# Side-chain swaps in an antibody Fv against a bacterial acylphosphatase

A glutamate on a strand of the target, a bacterial acylphosphatase, lay within reach of both antibody chains. In the starting design, a histidine from each chain hydrogen-bonded to it.

Target sequence: MSEIRKRIVFYGRVQGVGFRYTAKYLAQSLQLTGWVKNEWDGTVTMEIQGREPMINKLLVGLNQGHFITIEGMDTEEIPLEKESSFTVR

Starting Fv: VH: QVQLVQSGAEVKKPGASVKVSCKASGYNSNGVGIHWVRQAPGQGLEWMGYIQLSINLTKYAQNFQDRVTMTRDTSISTAYMELSRLRSDDTAVYYCARVPLKPRYEGFYYWGQGTTVTVSS VL: DIVMSQSPSSLSASVGDRVTITCKSSQSEYYSAWDDNLLAWYQQKPGKSPKLLIYWASKRASGVPDRFSGSGSGTDFTLTISSLQPEDFATYYCQQELSLHTFGQGTKLEIK

Predicted complex (target, then binder):
């Protein structure tokens, strides 16, 4: 019942390492919606929506990526949106 | 404004465990991770691992992976580092450290005061 | 897997001297997403926590005097103190930040 939506800015070695496609794969398998985008400054921004335990599983999976190093995260809970997919931007 | 305050000195016997705390305060203290770095007497700095305070995301240095556990309590903005099966060469000062919360992080700008752990029989 | 080698291990110098400390990484520290080298330098005095001096190979941290400068790219990096002051006697560490974190073994700077 209680879905949430988070905006997360990822710091670290997160571009050029398959981050966005790993996020898409995990989101599809966990039935999460939202989007992920490389930022010009070298960070990655993600909006992710669904049940919080599934969002946490996605974050754990990203952290285990072979070339991915998450050194920090800036997380904000934001209003829900009507969405049916997770996209790479 | 940003401060990292660590728990006090510990004396342990070989084979025991030690749990050091690091309380973060200041702007967005749950938004970044806490790194742990140790320094044996007369030796250099050795990175041990990292935990992200907003969620239990950890990475450990290879030579500590089987003995270290990092945890957190976000209600008090505190990270913990536990080292088990202690040996005399684990005698060291243990520091926590963090980077500034910026799009491109800098080095470890913020350090705790250090916690001396002595392992002796 | 990354090894950080500092040279020299120790150094004696006089106030006013120009001091150079080098750091070599076993792999390039260049990170293309930031177009920068992820290498930092720290100063540590006895009984004190390390203090960040330089980040991204060449950027001075806040409050660090102008006499400290960093240079280099790829695998070879240098910390320079242009005119040594009495308060600069300390141990200096380089640190790679591209693949987790690794510190060099340190360079102890002593007064002559």
């Amino acid at each position: 019942m209680s879905e949430i939506r988070k905006r997360i800015v990822f710091y670290g070695r997160v571009q050029g390492v398959g981050f966005r496609y790993t996020a898409k794969y995990l989101a599809q398998s966990l039935q999460l919606t939202g989007w992920v985008k490389n930022e010009w400054d070298g960070t990655v921004t993600m909006e992710i929506q669904g049940r919080e335990p599934m969002i946490n599983k996605l974050l754990v999976g990203l952290n285990q990526g072979h070339f991915i190093t998450i050194e920090g995260m800036d997380t904000e809970e934001i209003p829900l949106e009507k969405e049916s997919s997770f996209t790479v931007r | 404004q940003v401060q990292l305050v660590q728990s006090g000195a510990e004396v342990k016997k070989p084979g025991a465990s030690v749990k050091v705390s690091c309380k973060a305060s200041g702007y967005n203290s749950n938004g970044v991770g806490i790194h742990w770095v140790r320094q044996a007497p007369g030796q250099g700095l050795e990175w041990m691992g990292y935990i992200q305070l907003s969620i239990n995301l950890t990475k450990y240095a290879q030579n500590f992976q089987d003995r270290v556990t990092m945890t957190r309590d976000t209600s008090i903005s505190t990270a913990y580092m536990e080292l088990s099966r202690l040996r005399s060469d684990d005698t060291a000062v243990y520091y926590c450290a963090r980077v500034p919360l910026k799009p491109r992080y800098e080095g470890f700008y913020y350090w705790g005061q250090g916690t001396t752990v002595t392992v002796s029989s | 897997d990354i090894v950080m080698s500092q040279s020299p291990s120790s150094l004696s110098a006089s106030v006013g001297d120009r001091v150079t400390i080098t750091c070599k990484s076993s792999q390039s520290e260049y990170y293309s997403a930031w177009d920068d080298n992820l290498l930092a330098w720290y100063q540590q005095k006895p009984g004190k926590s390390p203090k960040l001096l330089i980040y991204w190979a060449s950027k001075r941290a806040s409050g660090v005097p102008d006499r400290f400068s960093g240079s280099g790219s790829g695998t070879d990096f240098t910390l320079t103190i242009s005119s040594l002051q009495p308060e600069d006697f300390a141990t200096y560490y380089c640190q790679q930040e591209l693949s987790l974190h690794t510190f060099g073994q340190g360079t102890k700077l002593e007064i002559k």

All structures and outcomes here were computed, and none was confirmed by experiment. Binder residues carry H: or L: for the heavy or light chain and are numbered sequentially along each. Target residues, such as that glutamate, Glu71, have no prefix. Each variant was built on and compared with the incumbent, the best design up to that point.

## Asparagine in place of H:Lys59

With asparagine here, recognition of the target was predicted to deteriorate. The CDR-H2 lysine had rested against Asn63 and hydrogen-bonded to the Ile68 backbone. Asparagine only grazed Asn63, probably being too short to reach Ile68.

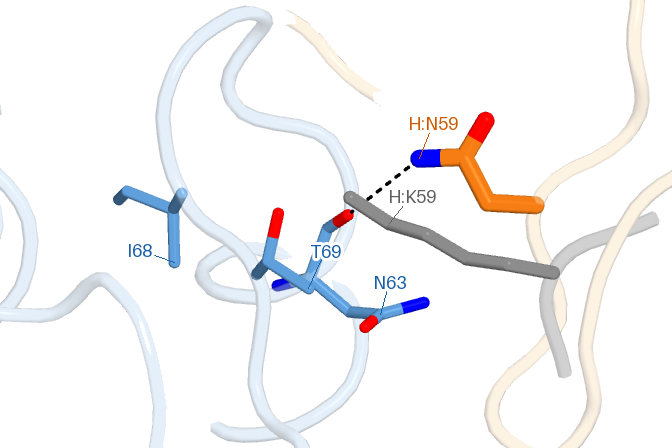
Asparagine (orange) in place of H:Lys59 (gray), with target residues Asn63, Ile68 and Thr69 (blue). The close-ups each come from a single predicted structure, whose polar contacts are dashed; the discussion ignores those that don't recur across predictions.

## Asparagine in place of H:Gly33

This variant's predicted binding was judged better, and it became the incumbent. Glycine in CDR-H1 had scarcely met Glu71. Asparagine settled against it and hydrogen-bonded to the backbones of Ile70 and Glu71. Satisfying the strand's exposed polar groups apparently outweighed the loss of H:Tyr50's bond to Ile70.

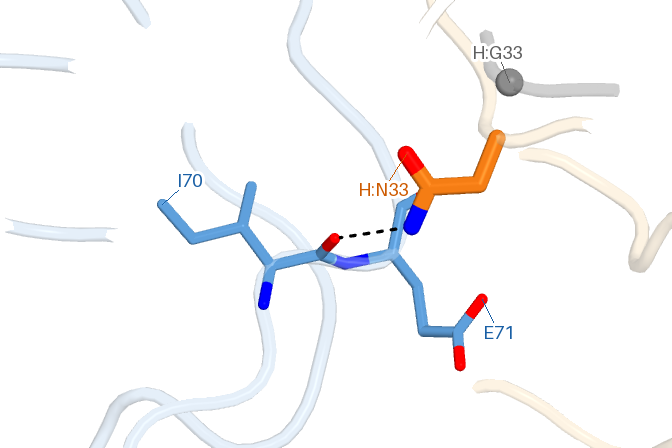
Asparagine in place of H:Gly33, with Ile70 and Glu71.

## Isoleucine in place of H:Leu101, threonine of H:Arg104, glutamine of L:Tyr31 and serine of L:Ala33

These swaps together worsened modelled binding. Threonine lacked the arginine's bond to the Asp41 backbone, and glutamine lost the tyrosine's hold on Arg13 and Gln15. Serine gave up alanine's contact with Gln15, while isoleucine stayed against Tyr11. The Fv also moved on the target, and no single swap could be blamed.

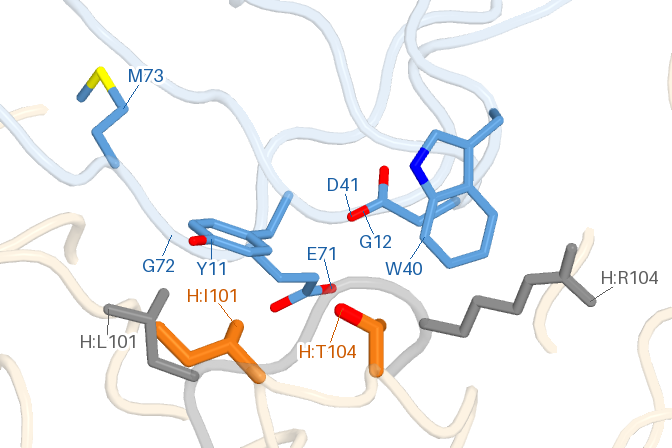
Isoleucine in place of H:Leu101 and threonine in place of H:Arg104, with Tyr11, Asp41 and Glu71.

## Tyrosine in place of H:Lys59

With tyrosine here, predicted binding went steeply downward. The bond to the Ile68 backbone vanished, and the ring merely brushed Asn63. Since a small amide and a large ring both fell short, this position seemed to suit lysine's flexible reach and terminal amine.

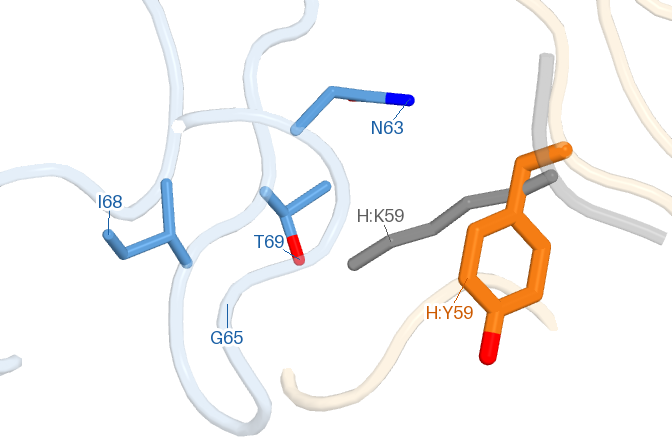
Tyrosine in place of H:Lys59, with Asn63, Gly65, Ile68 and Thr69.

## Asparagine in place of H:Pro103 and serine in place of L:Tyr31

Computed binding after these swaps deteriorated greatly. The CDR-H3 proline had nestled against Tyr11, Asp41 and Thr43, and the CDR-L1 tyrosine had engaged Arg13 and Gln15. Neither replacement kept a lasting contact, and the Fv changed position. Either loss could have contributed.

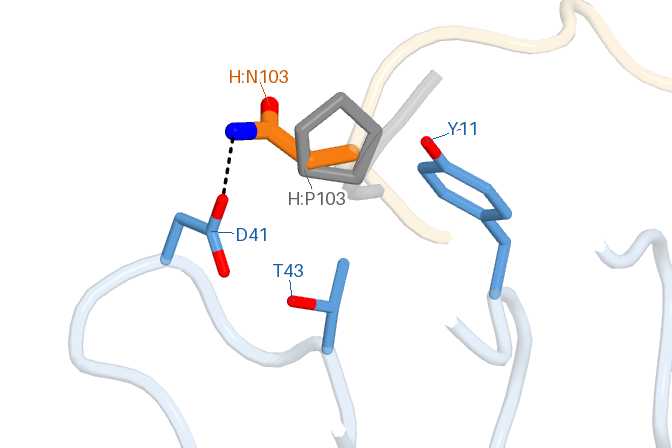
Asparagine in place of H:Pro103, with Tyr11, Asp41 and Thr43.

## Alanine in place of H:Val99

For predicted binding, alanine here was detrimental. The CDR-H3 valine had pressed against Glu71, whereas alanine no longer reliably reached the target, and H:Tyr105 lost contact with Gly12. Valine's branched side chain probably filled space beside the glutamate.

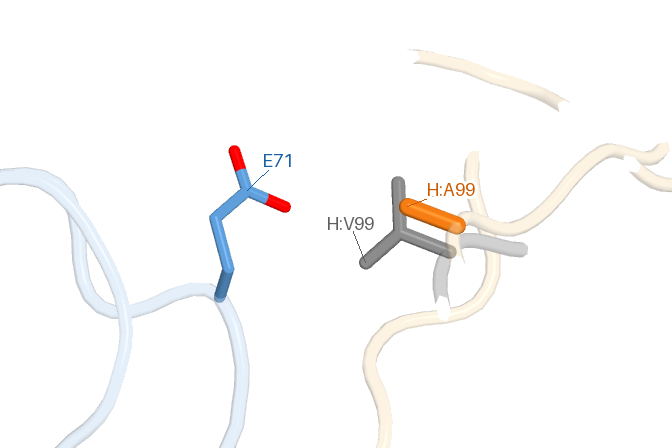
Alanine in place of H:Val99, with Glu71.

## Arginine in place of H:Gly31 and tyrosine in place of L:His101

With both swaps made, recognition was predicted to improve, and the pair was carried forward. Arginine kept glycine's backbone bond with Met73 and added a salt bridge to Asp74. In CDR-L3, tyrosine hydrogen-bonded to Glu71, which the histidine by then only skimmed. Both suited acidic partners, but their contributions were not separated.

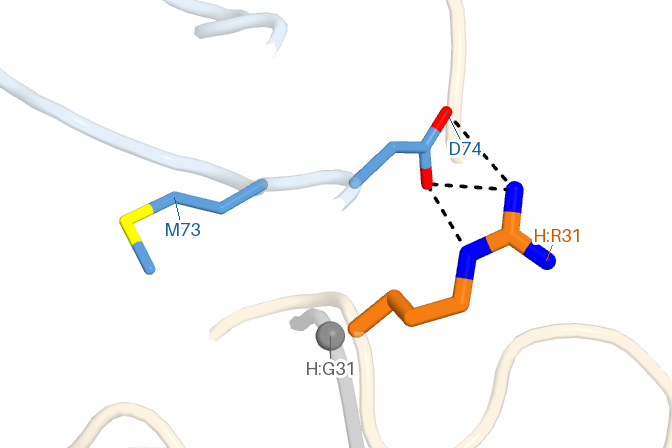
Arginine in place of H:Gly31, with Met73 and Asp74.

## Arginine in place of H:Leu101

Against the incumbent, this variant's modelled binding was judged worse. Leucine had leaned on Tyr11. Arginine retained that contact and added a hydrogen bond to Tyr11 and a salt bridge to Asp74, so the contacts did not explain the decline.

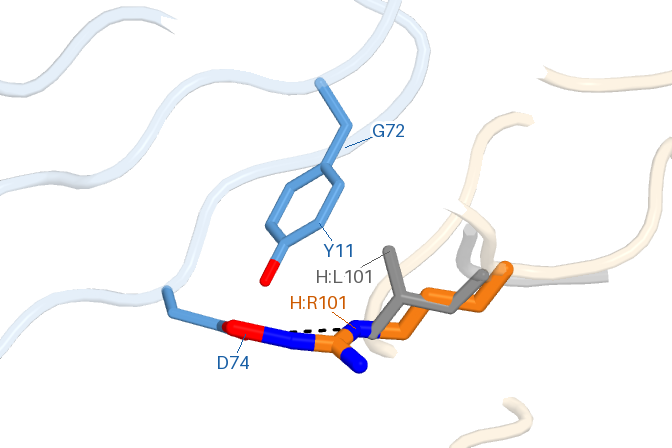
Arginine in place of H:Leu101, with Tyr11, Gly72 and Asp74.

## Serine in place of L:Tyr31

This swap, taken alone, greatly worsened predicted binding. The tyrosine had lain against Arg13 while hydrogen-bonding to the Gln15 backbone, and serine did neither. Both carry a hydroxyl, so the ring's surface and reach were probably what mattered.

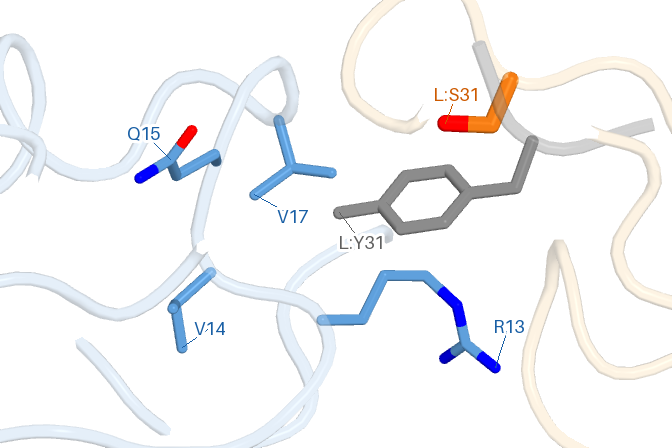
Serine in place of L:Tyr31, with Arg13, Val14, Gln15 and Val17.

## Leucine in place of H:Val32 and arginine in place of H:Tyr105

The direction of computed binding was downward. Leucine, like valine, had little contact with the target. The CDR-H3 tyrosine had covered Gly12 and Glu71, whereas arginine formed a salt bridge with Glu71 but left Gly12. The charge pair apparently did not repay what the two swaps cost.

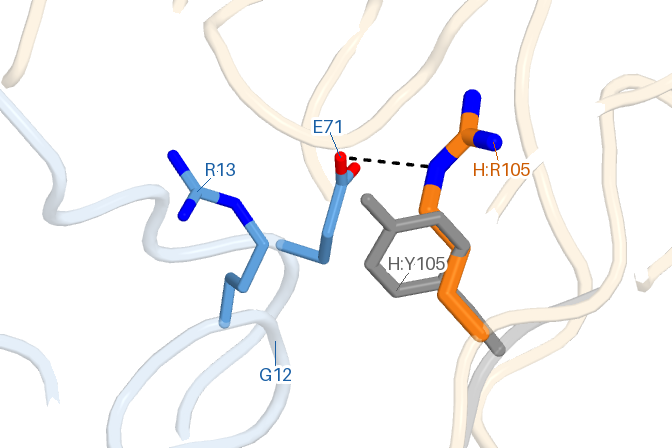
Arginine in place of H:Tyr105, with Gly12, Arg13 and Glu71.

## Glutamine in place of H:Thr58, serine of H:Pro103, tyrosine of H:Arg104 and arginine of L:Ser99

Predicted binding after these swaps deteriorated sharply. The bond from the H:Thr58 backbone to Asn63 disappeared, and serine bonded to Asp41 but lacked proline's fit against Tyr11 and Thr43. Tyrosine gained bonds to the Trp40 and Gly42 backbones, and arginine met His66. The losses presumably dominated, though no swap was isolated.

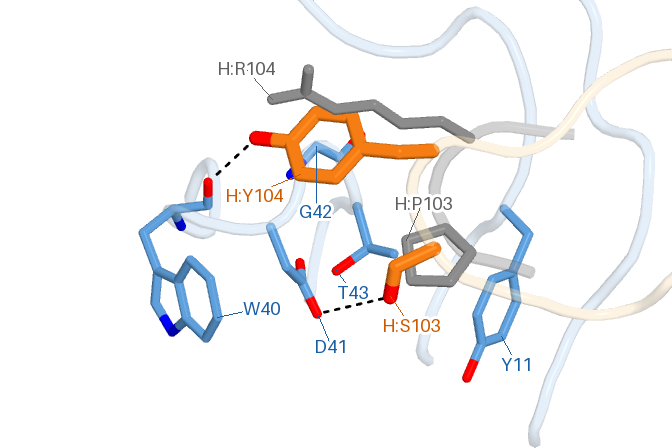
Serine in place of H:Pro103 and tyrosine in place of H:Arg104, with Tyr11, Trp40, Asp41, Gly42 and Thr43.

## Histidine in place of H:Pro103

For modelled binding, histidine here was detrimental. It touched Tyr11, Asp41 and Thr43 as proline had, and even added a hydrogen bond to Asp41. The contacts offered no explanation, but proline's rigidity may have helped to shape CDR-H3.

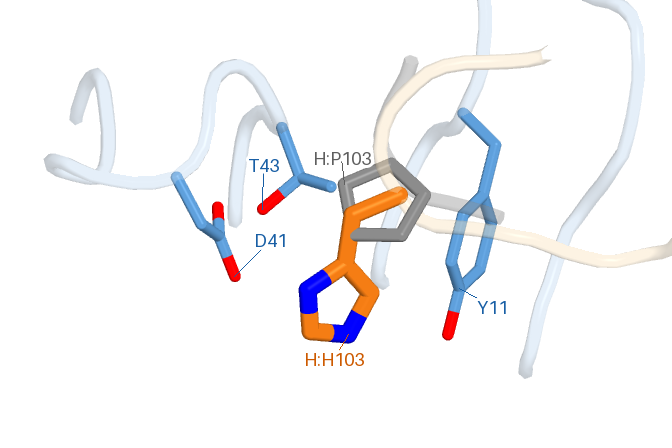
Histidine in place of H:Pro103, with Tyr11, Asp41 and Thr43.

## Histidine in place of H:Val32 and asparagine in place of H:His35

With this CDR-H1 pair, recognition was expected to deteriorate. H:His35 had hydrogen-bonded to Glu71, which the shorter asparagine hardly reached. The new histidine, like the valine, stayed at the margin. The lost bond was a plausible cause, although both variants that replaced H:Val32 fared worse.

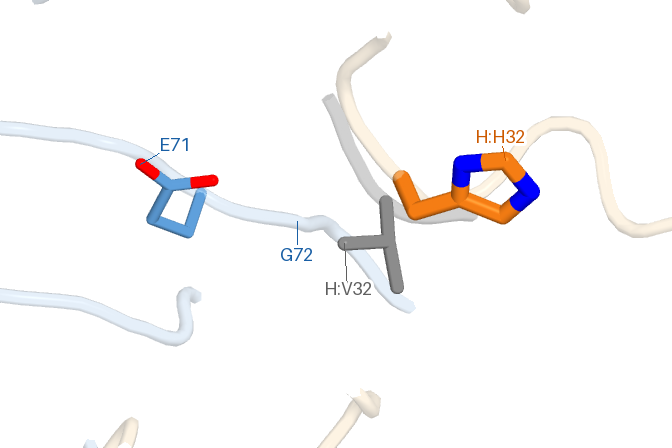
Histidine in place of H:Val32, with Glu71 and Gly72.

## Glycine in place of H:Arg31, methionine of H:Gln52, arginine of H:Leu101 and threonine of H:Glu106

This variant's predicted binding was judged better, and all four swaps entered the incumbent. Glycine kept the backbone bond with Met73 but surrendered the salt bridge to Asp74. H:Arg101 took over that bridge, bonded to the Met73 backbone and extended leucine's contact with Tyr11 across Gly72, Met73 and Asp74. Methionine fitted against Gly72 and Met73, which glutamine had only brushed. Threonine lightly touched Arg13, replacing a glutamate that had no stable target partner.

H:Arg101 had been unfavorable while H:Arg31 was present, so the two arginines may have competed for Asp74. The methionine or threonine could also have supplied the gain.

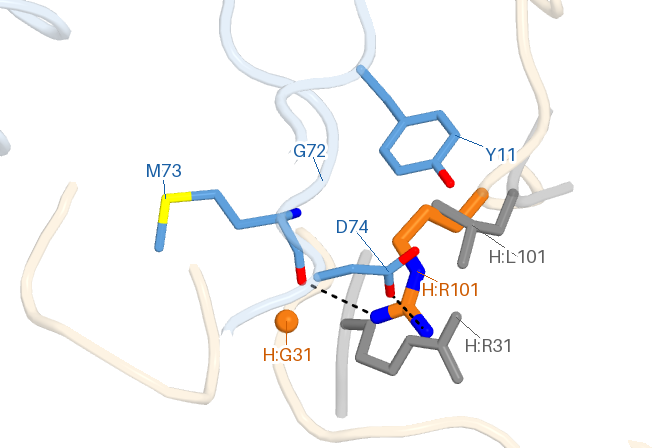
Arginine in place of H:Leu101 and glycine in place of H:Arg31, with Tyr11, Gly72, Met73 and Asp74.

## Arginine in place of H:Tyr50 and serine in place of H:Arg104

Taken together, these swaps severely worsened computed binding. The new arginine preserved tyrosine's hydrogen bond to Asn63. H:Arg104, however, had bonded to the Trp40 and Asp41 backbones and rested on Asp41 and Gly42, and serine kept none of this. H:Ile55 and H:Lys59 also lost contacts, so the damage may have involved both CDR-H2 and CDR-H3.

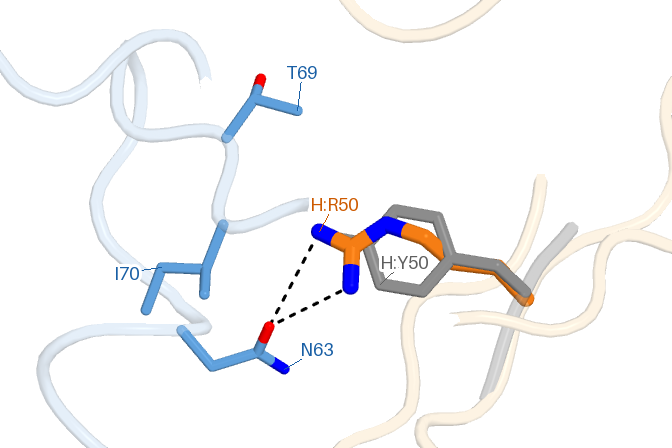
Arginine in place of H:Tyr50, with Asn63, Thr69 and Ile70.

## Tyrosine in place of L:Leu98

Predicted binding showed no clear movement with tyrosine here, and the incumbent stayed. Both residues bonded to Arg13 through their own backbone, which probably explained why this CDR-L3 position tolerated the swap. L:Tyr101 lost its bond to Arg13 without evident net cost.

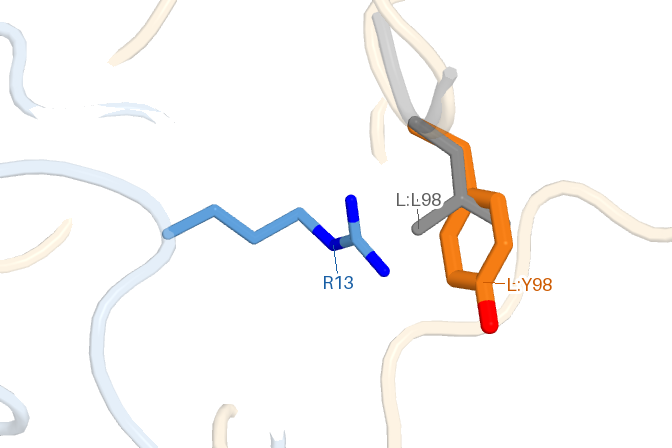
Tyrosine in place of L:Leu98, with Arg13.

## The final design and the target's preferences

The best design overall had far better predicted binding than the start, with a confidently modelled interface. It differed from the start by H:Asn33, H:Met52, H:Arg101, H:Thr106 and L:Tyr101.

Final Fv: VH: QVQLVQSGAEVKKPGASVKVSCKASGYNSNGVNIHWVRQAPGQGLEWMGYIMLSINLTKYAQNFQDRVTMTRDTSISTAYMELSRLRSDDTAVYYCARVPRKPRYTGFYYWGQGTTVTVSS VL: DIVMSQSPSSLSASVGDRVTITCKSSQSEYYSAWDDNLLAWYQQKPGKSPKLLIYWASKRASGVPDRFSGSGSGTDFTLTISSLQPEDFATYYCQQELSLYTFGQGTKLEIK

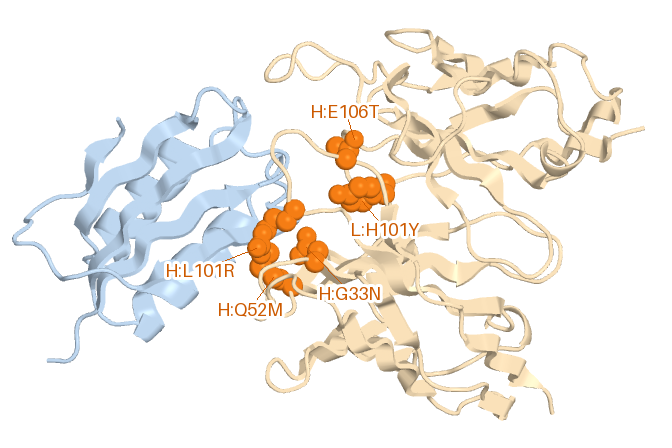
The final complex, with the target pale blue, the binder pale orange and side chains that differ from the start as orange spheres.

The predictions favored surrounding Glu71 with hydrogen-bond donors, namely H:Asn33, H:His35 and L:Tyr101, supported by the nonpolar bulk of H:Val99. Farther along the strand, they favored a combination in which H:Met52 covered Gly72 and Met73 while H:Arg101 paired with Asp74, without a second arginine in place of H:Gly31.

Around that core, they favored an aromatic ring at L:Tyr31 for Arg13 and Gln15, a rigid H:Pro103 against Tyr11, Asp41 and Thr43, and long basic side chains at H:Lys59 and H:Arg104 to reach the backbone of target loops. The evidence for H:Arg104, H:His35, H:Met52 and L:Tyr101 came only from combined swaps.

The predictions argued against shortening these side chains, replacing the proline, or putting tyrosine in place of H:Lys59. They also cautioned against choosing a swap for an extra hydrogen bond or salt bridge alone, since several variants gained one and were still predicted to bind less well.